# Side-chain swaps in an antibody against a Leptospira anti-sigma factor antagonist

The target is an anti-sigma factor antagonist from Leptospira: MLIQSHRQENHLLLSIQRDVLMENSREFYQEFEKAIESSNFGKLTMDFHSVKFLDSSGIGAVIKASSALHNRGVEIFVTNLNKNLNSVFRLSGLNHILSILTLDEYLSKFPEFQNTLEA

The starting antibody Fv, numbered sequentially along each chain, is: VH: QVQLVQSGAEVKKPGSSVKVSCKASGGNFSNYLSHWVRQAPGQGLEYLGYIMPIFSYTNYNEKFKGRVTITADKSTSTAYMELSSLRSEDTAVYYCARAGEKPSEGPLQYWGQGTMVTVSS VL: DVVMTQSPLSLPVTLGQPASISCRSSQSLEDSDGYAFLYWFQQRPGQSPRRLIYKGSNRDSGVPDRFSGSGSGTDFTLKISRVEAEDVGVYYCMQGLQDPLTFGQGTKLEIK

Every structure and binding outcome here is a computer prediction rather than a measurement.

## 1. Heavy-chain Leu33Ala

With Leu33Ala in CDR-H1, the antibody is predicted to bind less tightly than the starting design, which remains the incumbent, or best so far.

Leucine rests against target Ser92. With alanine, the antibody settles into a different pose, where the small side chain only grazes target Asn71. Leucine's bulk may help seat the heavy chain.

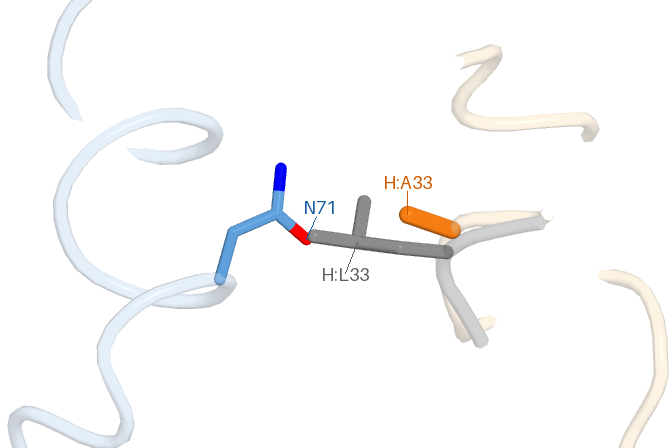
Heavy-chain Leu33Ala near target Asn71, with the old binder laid onto the new pose, the old side chain gray, the new one orange and the target's residues blue. Only one of the repeated predictions is pictured each time, with dashes for its possible hydrogen bonds; the text goes by what most predictions agree on, which may be fewer bonds.

## 2. Light-chain Asp99Glu

The Asp99Glu mutant, in CDR-L3, is judged better in predicted binding and becomes the incumbent.

Aspartate hardly reaches target His96. Glutamate, one methylene longer, lies against it and forms a hydrogen bond. Heavy-chain Tyr57 also gains a hydrogen bond to that histidine, while light-chain Asp33 loses a backbone hydrogen bond to target Lys83. The extra length probably brings the carboxylate within comfortable range of the histidine ring.

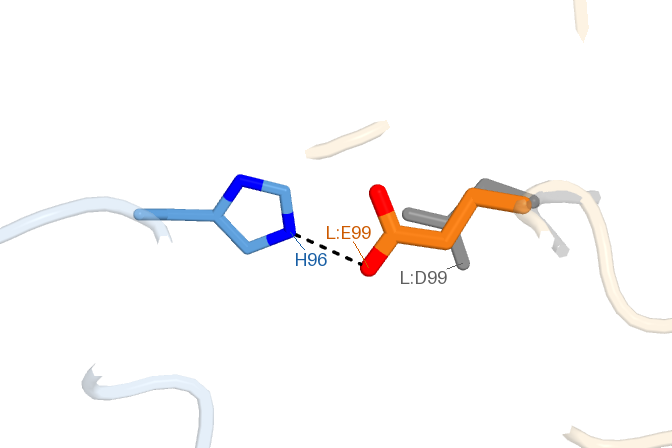
Light-chain Asp99Glu beside target His96.

## 3. Light-chain Lys55Trp

The Lys55Trp mutant, in CDR-L2, seems from the prediction to bind less strongly than the incumbent, so lysine stays.

Lysine donates a hydrogen bond to target Ser87, whereas tryptophan merely brushes target Ser87 and Leu91. Heavy-chain Pro103 also loses contact with target Asp55. A large, rigid ring may be awkward to accommodate where a flexible chain fits.

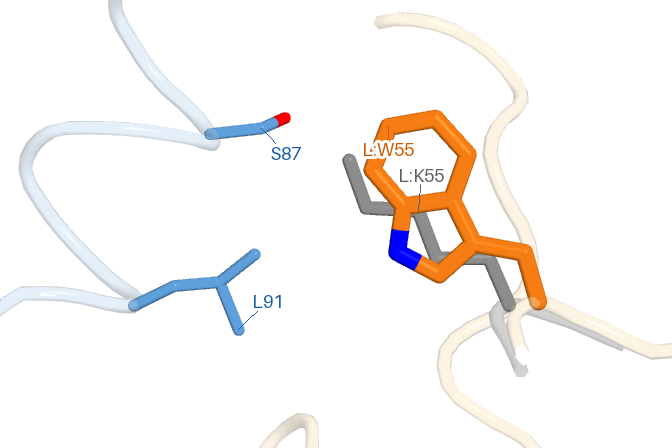
Light-chain Lys55Trp with target Ser87 and Leu91.

## 4. Heavy-chain Glu105Gly

Predicted affinity for Glu105Gly, in CDR-H3, is severely compromised, and the swap is dropped.

Neither residue keeps a consistent contact with the target, so direct contacts don't explain the loss. The pose does change. Glycine allows many more backbone conformations, and one possibility is that the loop no longer holds its binding shape.

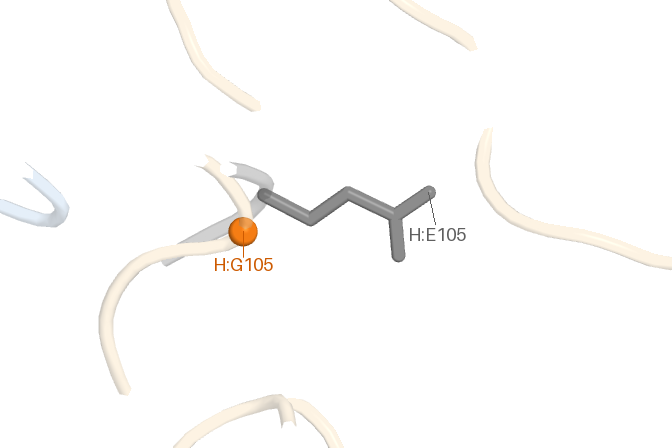
Heavy-chain Glu105Gly, with the old binder laid onto the new pose and no target residue near enough to draw.

## 5. Heavy-chain Gly106Pro

Next door in CDR-H3, Gly106Pro gives a binder expected to be looser than the incumbent, so glycine stays.

Both residues just skim target Leu91, but the contacts around them shift. Heavy-chain Lys102, Pro103 and Ser104 pick up target Ser56, Ile63 and Val88, respectively. Meanwhile, Pro103 leaves target Asp55 and Ser56, and heavy-chain Met52 leaves target Ile97. Proline's constrained backbone may bend the loop into a less favorable shape.

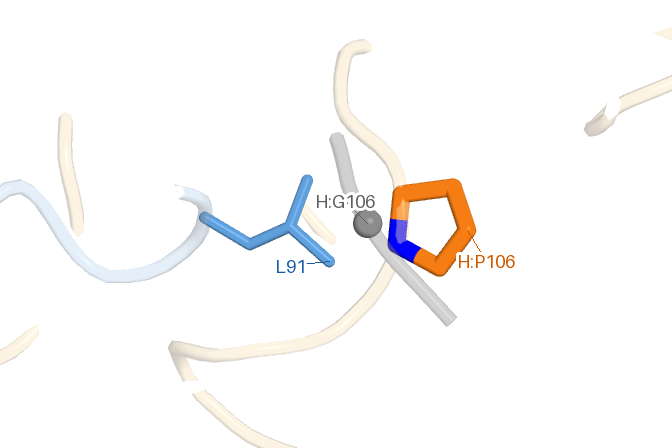
Heavy-chain Gly106Pro near target Leu91.

## 6. Heavy-chain Leu33Val

With Leu33Val in CDR-H1, the antibody is predicted to bind far less tightly, and leucine is kept.

Leucine sits against target Ser92, but the mutant cannot be placed reliably on the target, so its contacts are unknown. Valine is shorter and branches closer to the backbone. Together with the alanine result, this suggests that the position needs leucine's reach and shape as well as a nonpolar side chain.

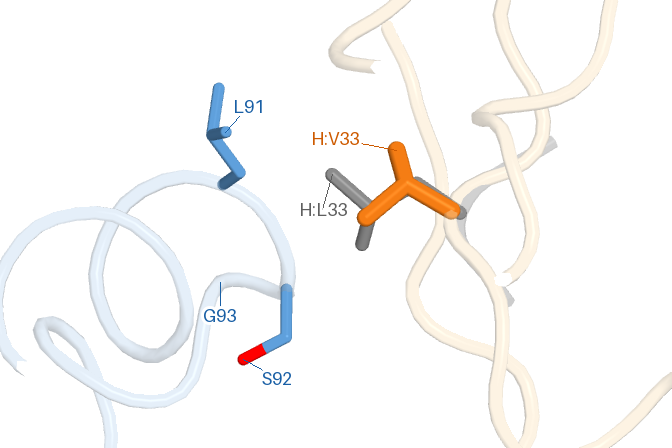
Heavy-chain Leu33Val laid onto the earlier design's pose, with target Leu91, Ser92 and Gly93.

## 7. Light-chain Lys55Ile

As modelled, the Lys55Ile mutant in CDR-L2 seems to bind about as strongly as the incumbent, which keeps its place.

Isoleucine gives up the hydrogen bond to target Ser87 and makes no lasting contact of its own. Light-chain Tyr35 also comes away from target Lys83. The hydrogen bond therefore looks dispensable, which points to bulk or shape as tryptophan's problem here.

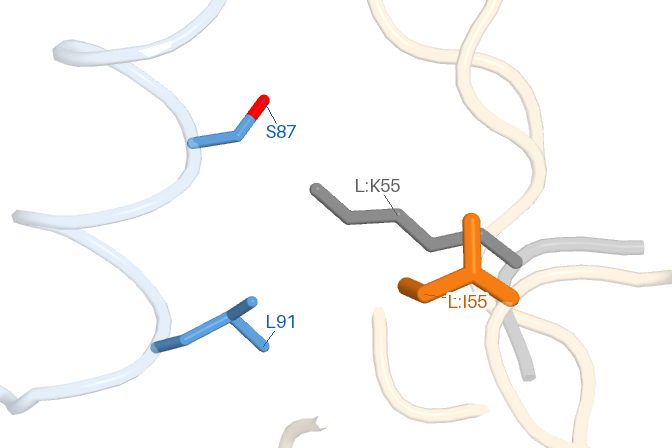
Light-chain Lys55Ile with target Ser87 and Leu91.

## 8. Heavy-chain Tyr57Thr

Computed affinity for Tyr57Thr, in CDR-H2, falls sharply, so tyrosine stays.

Tyrosine hydrogen-bonds to target His96 and lies against both it and Ile97. Threonine manages only a glancing touch on target Ile97. Heavy-chain Met52 also trades target Ile97 for Ile63, and light-chain Phe37 loses target Arg90. Threonine has a hydroxyl too, but it probably takes the aromatic ring to span the gap and cover this stretch of helix.

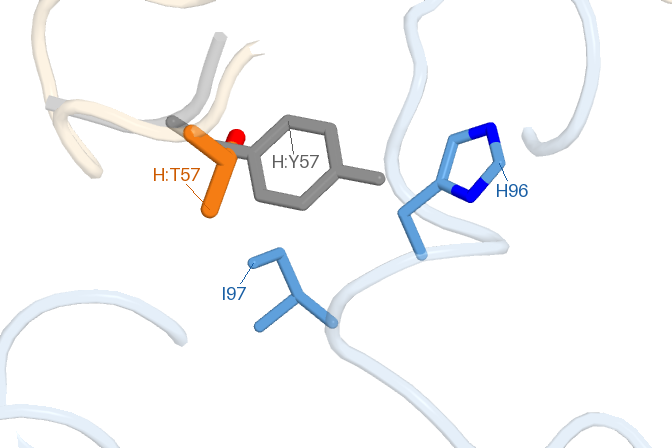
Heavy-chain Tyr57Thr with target His96 and Ile97.

## 9. Light-chain Asp33Gln

Asp33Gln, in CDR-L1, yields a binder predicted to be looser than the incumbent and is set aside.

Aspartate lies against target Lys83, a plausible pairing of opposite charges. With the longer, neutral glutamine, the pose changes and the side chain makes only faint contact with target Glu9. Because the whole antibody moves, the loss is hard to assign to any one contact.

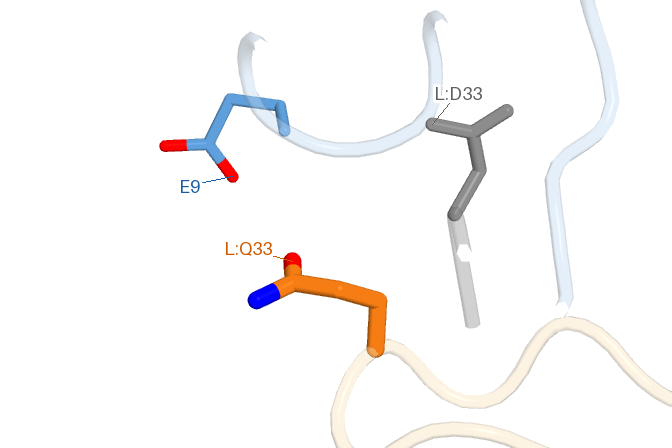
Light-chain Asp33Gln near target Glu9, with the old binder laid onto the new pose.

## 10. Light-chain Asp33Pro

With Asp33Pro at the same position, the antibody is predicted to bind about as tightly as before, and the incumbent stands.

Proline also gives up target Lys83 and changes the pose, without finding a stable partner. The charge pairing thus seems unnecessary, and the contacts don't reveal why proline is tolerated when glutamine is not.

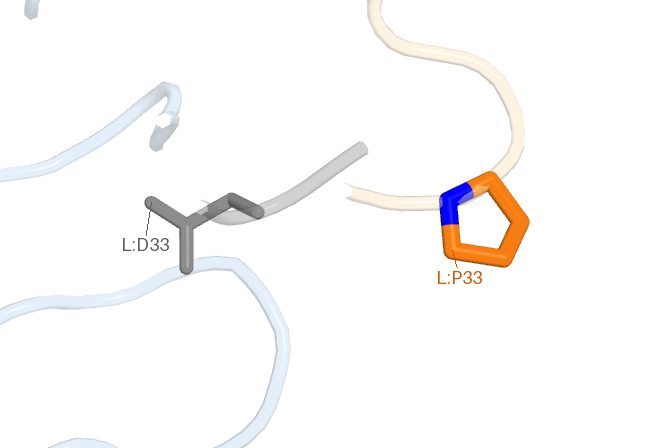
Light-chain Asp33Pro, with the old binder laid onto the new pose and no target residue near enough to draw.

## 11. Light-chain Glu99Asn

Set against the incumbent, the Glu99Asn mutant in CDR-L3 is judged far worse in predicted binding, so glutamate stays.

Glutamate's hydrogen bond and close fit with target His96 dwindle to a slight touch. Asparagine is both shorter and uncharged, so this swap alone cannot separate reach from charge.

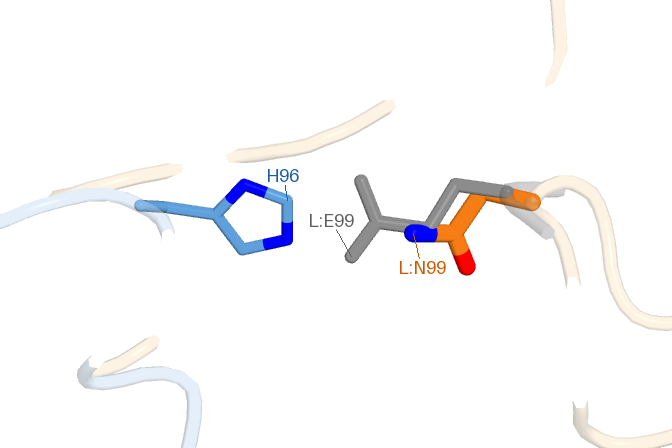
Light-chain Glu99Asn beside target His96.

## 12. Light-chain Glu99Gln

The Glu99Gln mutant seems, by prediction, to bind much less strongly than the incumbent and is not kept.

Glutamine has glutamate's length, yet it fails to hold target His96. Heavy-chain Tyr57 loses its own hydrogen bond to that histidine, and heavy-chain Met52 slips off target Ile97. Aspartate offers the charge and glutamine the reach, but this position apparently needs both, perhaps because a carboxylate is a stronger hydrogen-bond acceptor than an amide.

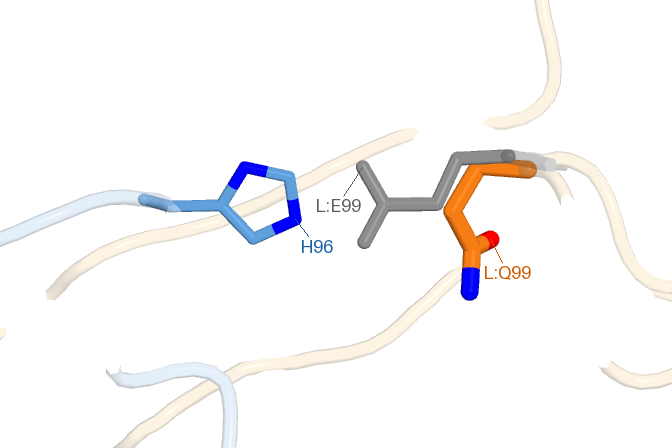
Light-chain Glu99Gln beside target His96.

## 13. Heavy-chain Gly106Trp

Predicted affinity for Gly106Trp, in CDR-H3, is essentially unaltered, and the incumbent keeps its glycine.

Where glycine scarcely meets target Leu91, tryptophan presses against target Ile59, Val88, Leu91 and Ser92. However, heavy-chain Pro103 loses target Asp55 and Ser56, and heavy-chain Met52 moves from target Ile97 to Leu94. The gains and losses may cancel, so a well-packed new side chain need not improve the interface as a whole.

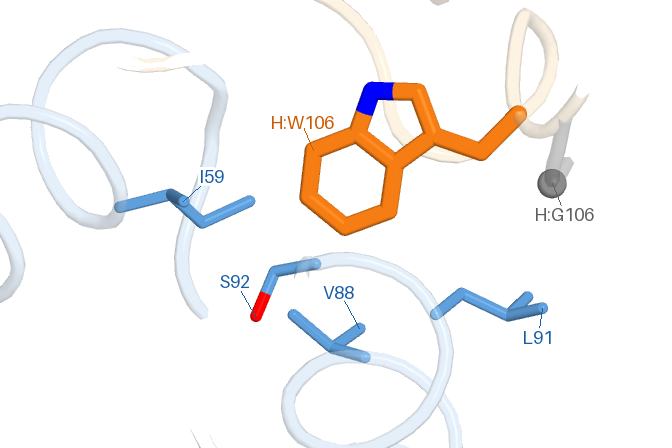
Heavy-chain Gly106Trp with target Ile59, Val88, Leu91 and Ser92.

## 14. Heavy-chain Pro103Val

Pro103Val, also in CDR-H3, gives a binder expected to be tighter than the incumbent. It is carried forward alongside light-chain Asp99Glu.

Proline touches target Asp55, Ser56, Ile59 and Val88, while valine settles against target Leu91 and Ser92. Light-chain Tyr35 gains a hydrogen bond to target Asn84, and heavy-chain Met52 exchanges target Ile97 for Leu94. Removing proline's ring may free the loop to set a compact nonpolar side chain against the target's leucine.

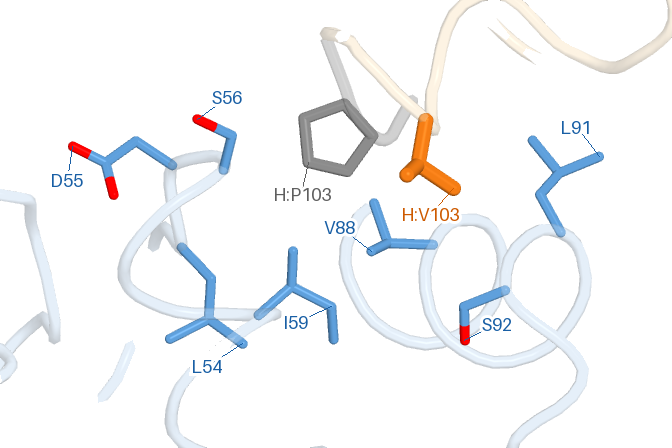
Heavy-chain Pro103Val with target residues including Asp55, Ser56, Ile59, Val88, Leu91 and Ser92.

## 15. Heavy-chain Met52Phe

With Met52Phe in CDR-H2, the antibody is predicted to bind more tightly, and this mutant becomes the incumbent.

Methionine contacts target Gly93 and Leu94. Phenylalanine keeps both and adds target Ser92 and Ile97, while heavy-chain Leu33 gains contact with target Gly93. A glycine leaves its backbone exposed, and the flat ring probably covers that surface while reaching the nonpolar side chains nearby.

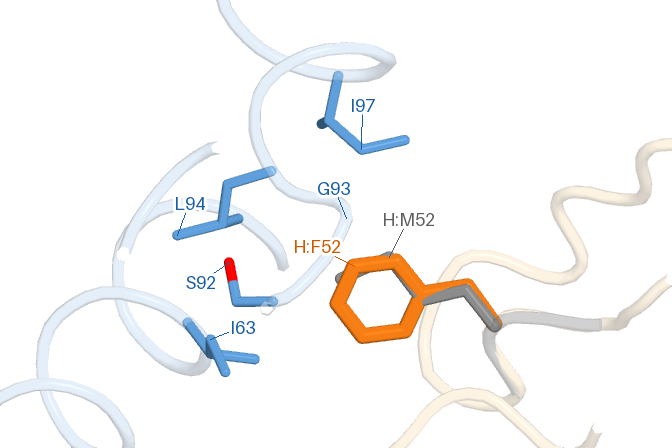
Heavy-chain Met52Phe with target Ile63, Ser92, Gly93, Leu94 and Ile97.

## What this target wants

The best design combines light-chain Asp99Glu with heavy-chain Pro103Val and Met52Phe. Its predicted binding is far better than the starting design's, and its interface is modelled with confidence.

Its sequence is: VH: QVQLVQSGAEVKKPGSSVKVSCKASGGNFSNYLSHWVRQAPGQGLEYLGYIFPIFSYTNYNEKFKGRVTITADKSTSTAYMELSSLRSEDTAVYYCARAGEKVSEGPLQYWGQGTMVTVSS VL: DVVMTQSPLSLPVTLGQPASISCRSSQSLEDSDGYAFLYWFQQRPGQSPRRLIYKGSNRDSGVPDRFSGSGSGTDFTLKISRVEAEDVGVYYCMQGLQEPLTFGQGTKLEIK

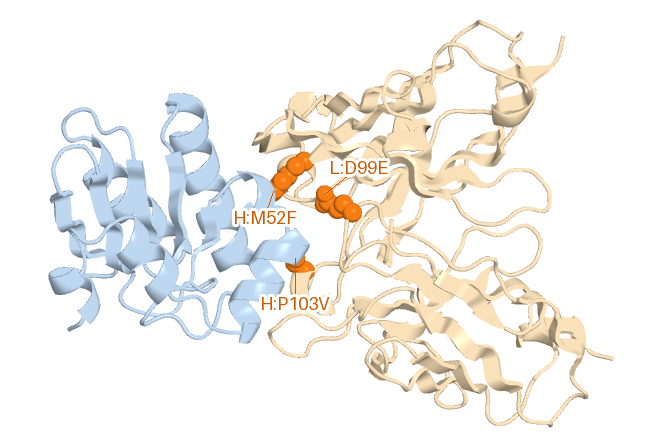
The final complex, with the target pale blue, the binder pale orange and the side chains that differ from the start as orange spheres.

The predictions favor nonpolar cover for the target's Leu91 to Leu94 stretch and Ile97, supplied by heavy-chain Leu33, an aromatic Phe52 and a compact Val103. Around target His96, they favor hydrogen bonds from a long, acidic side chain at light-chain 99 and a tyrosine at heavy-chain 57, joined by the untested heavy-chain Tyr50.

Other untested residues fill out the modelled interface. Heavy-chain Asn31, Ile54 and Phe55 line the target helix from Ile63 to His70, while light-chain Tyr35 and Phe37 lie along target Lys83 to Leu91.

The predictions argue against shortening heavy-chain Leu33 or Tyr57, and against shortening or neutralizing light-chain Glu99. They also disfavor glycine at heavy-chain 105 and proline at 106, where loop shape may matter more than contact. Light-chain 33 and 55 can each lose their contacts without evident cost, but glutamine at the former and tryptophan at the latter are both predicted to weaken binding.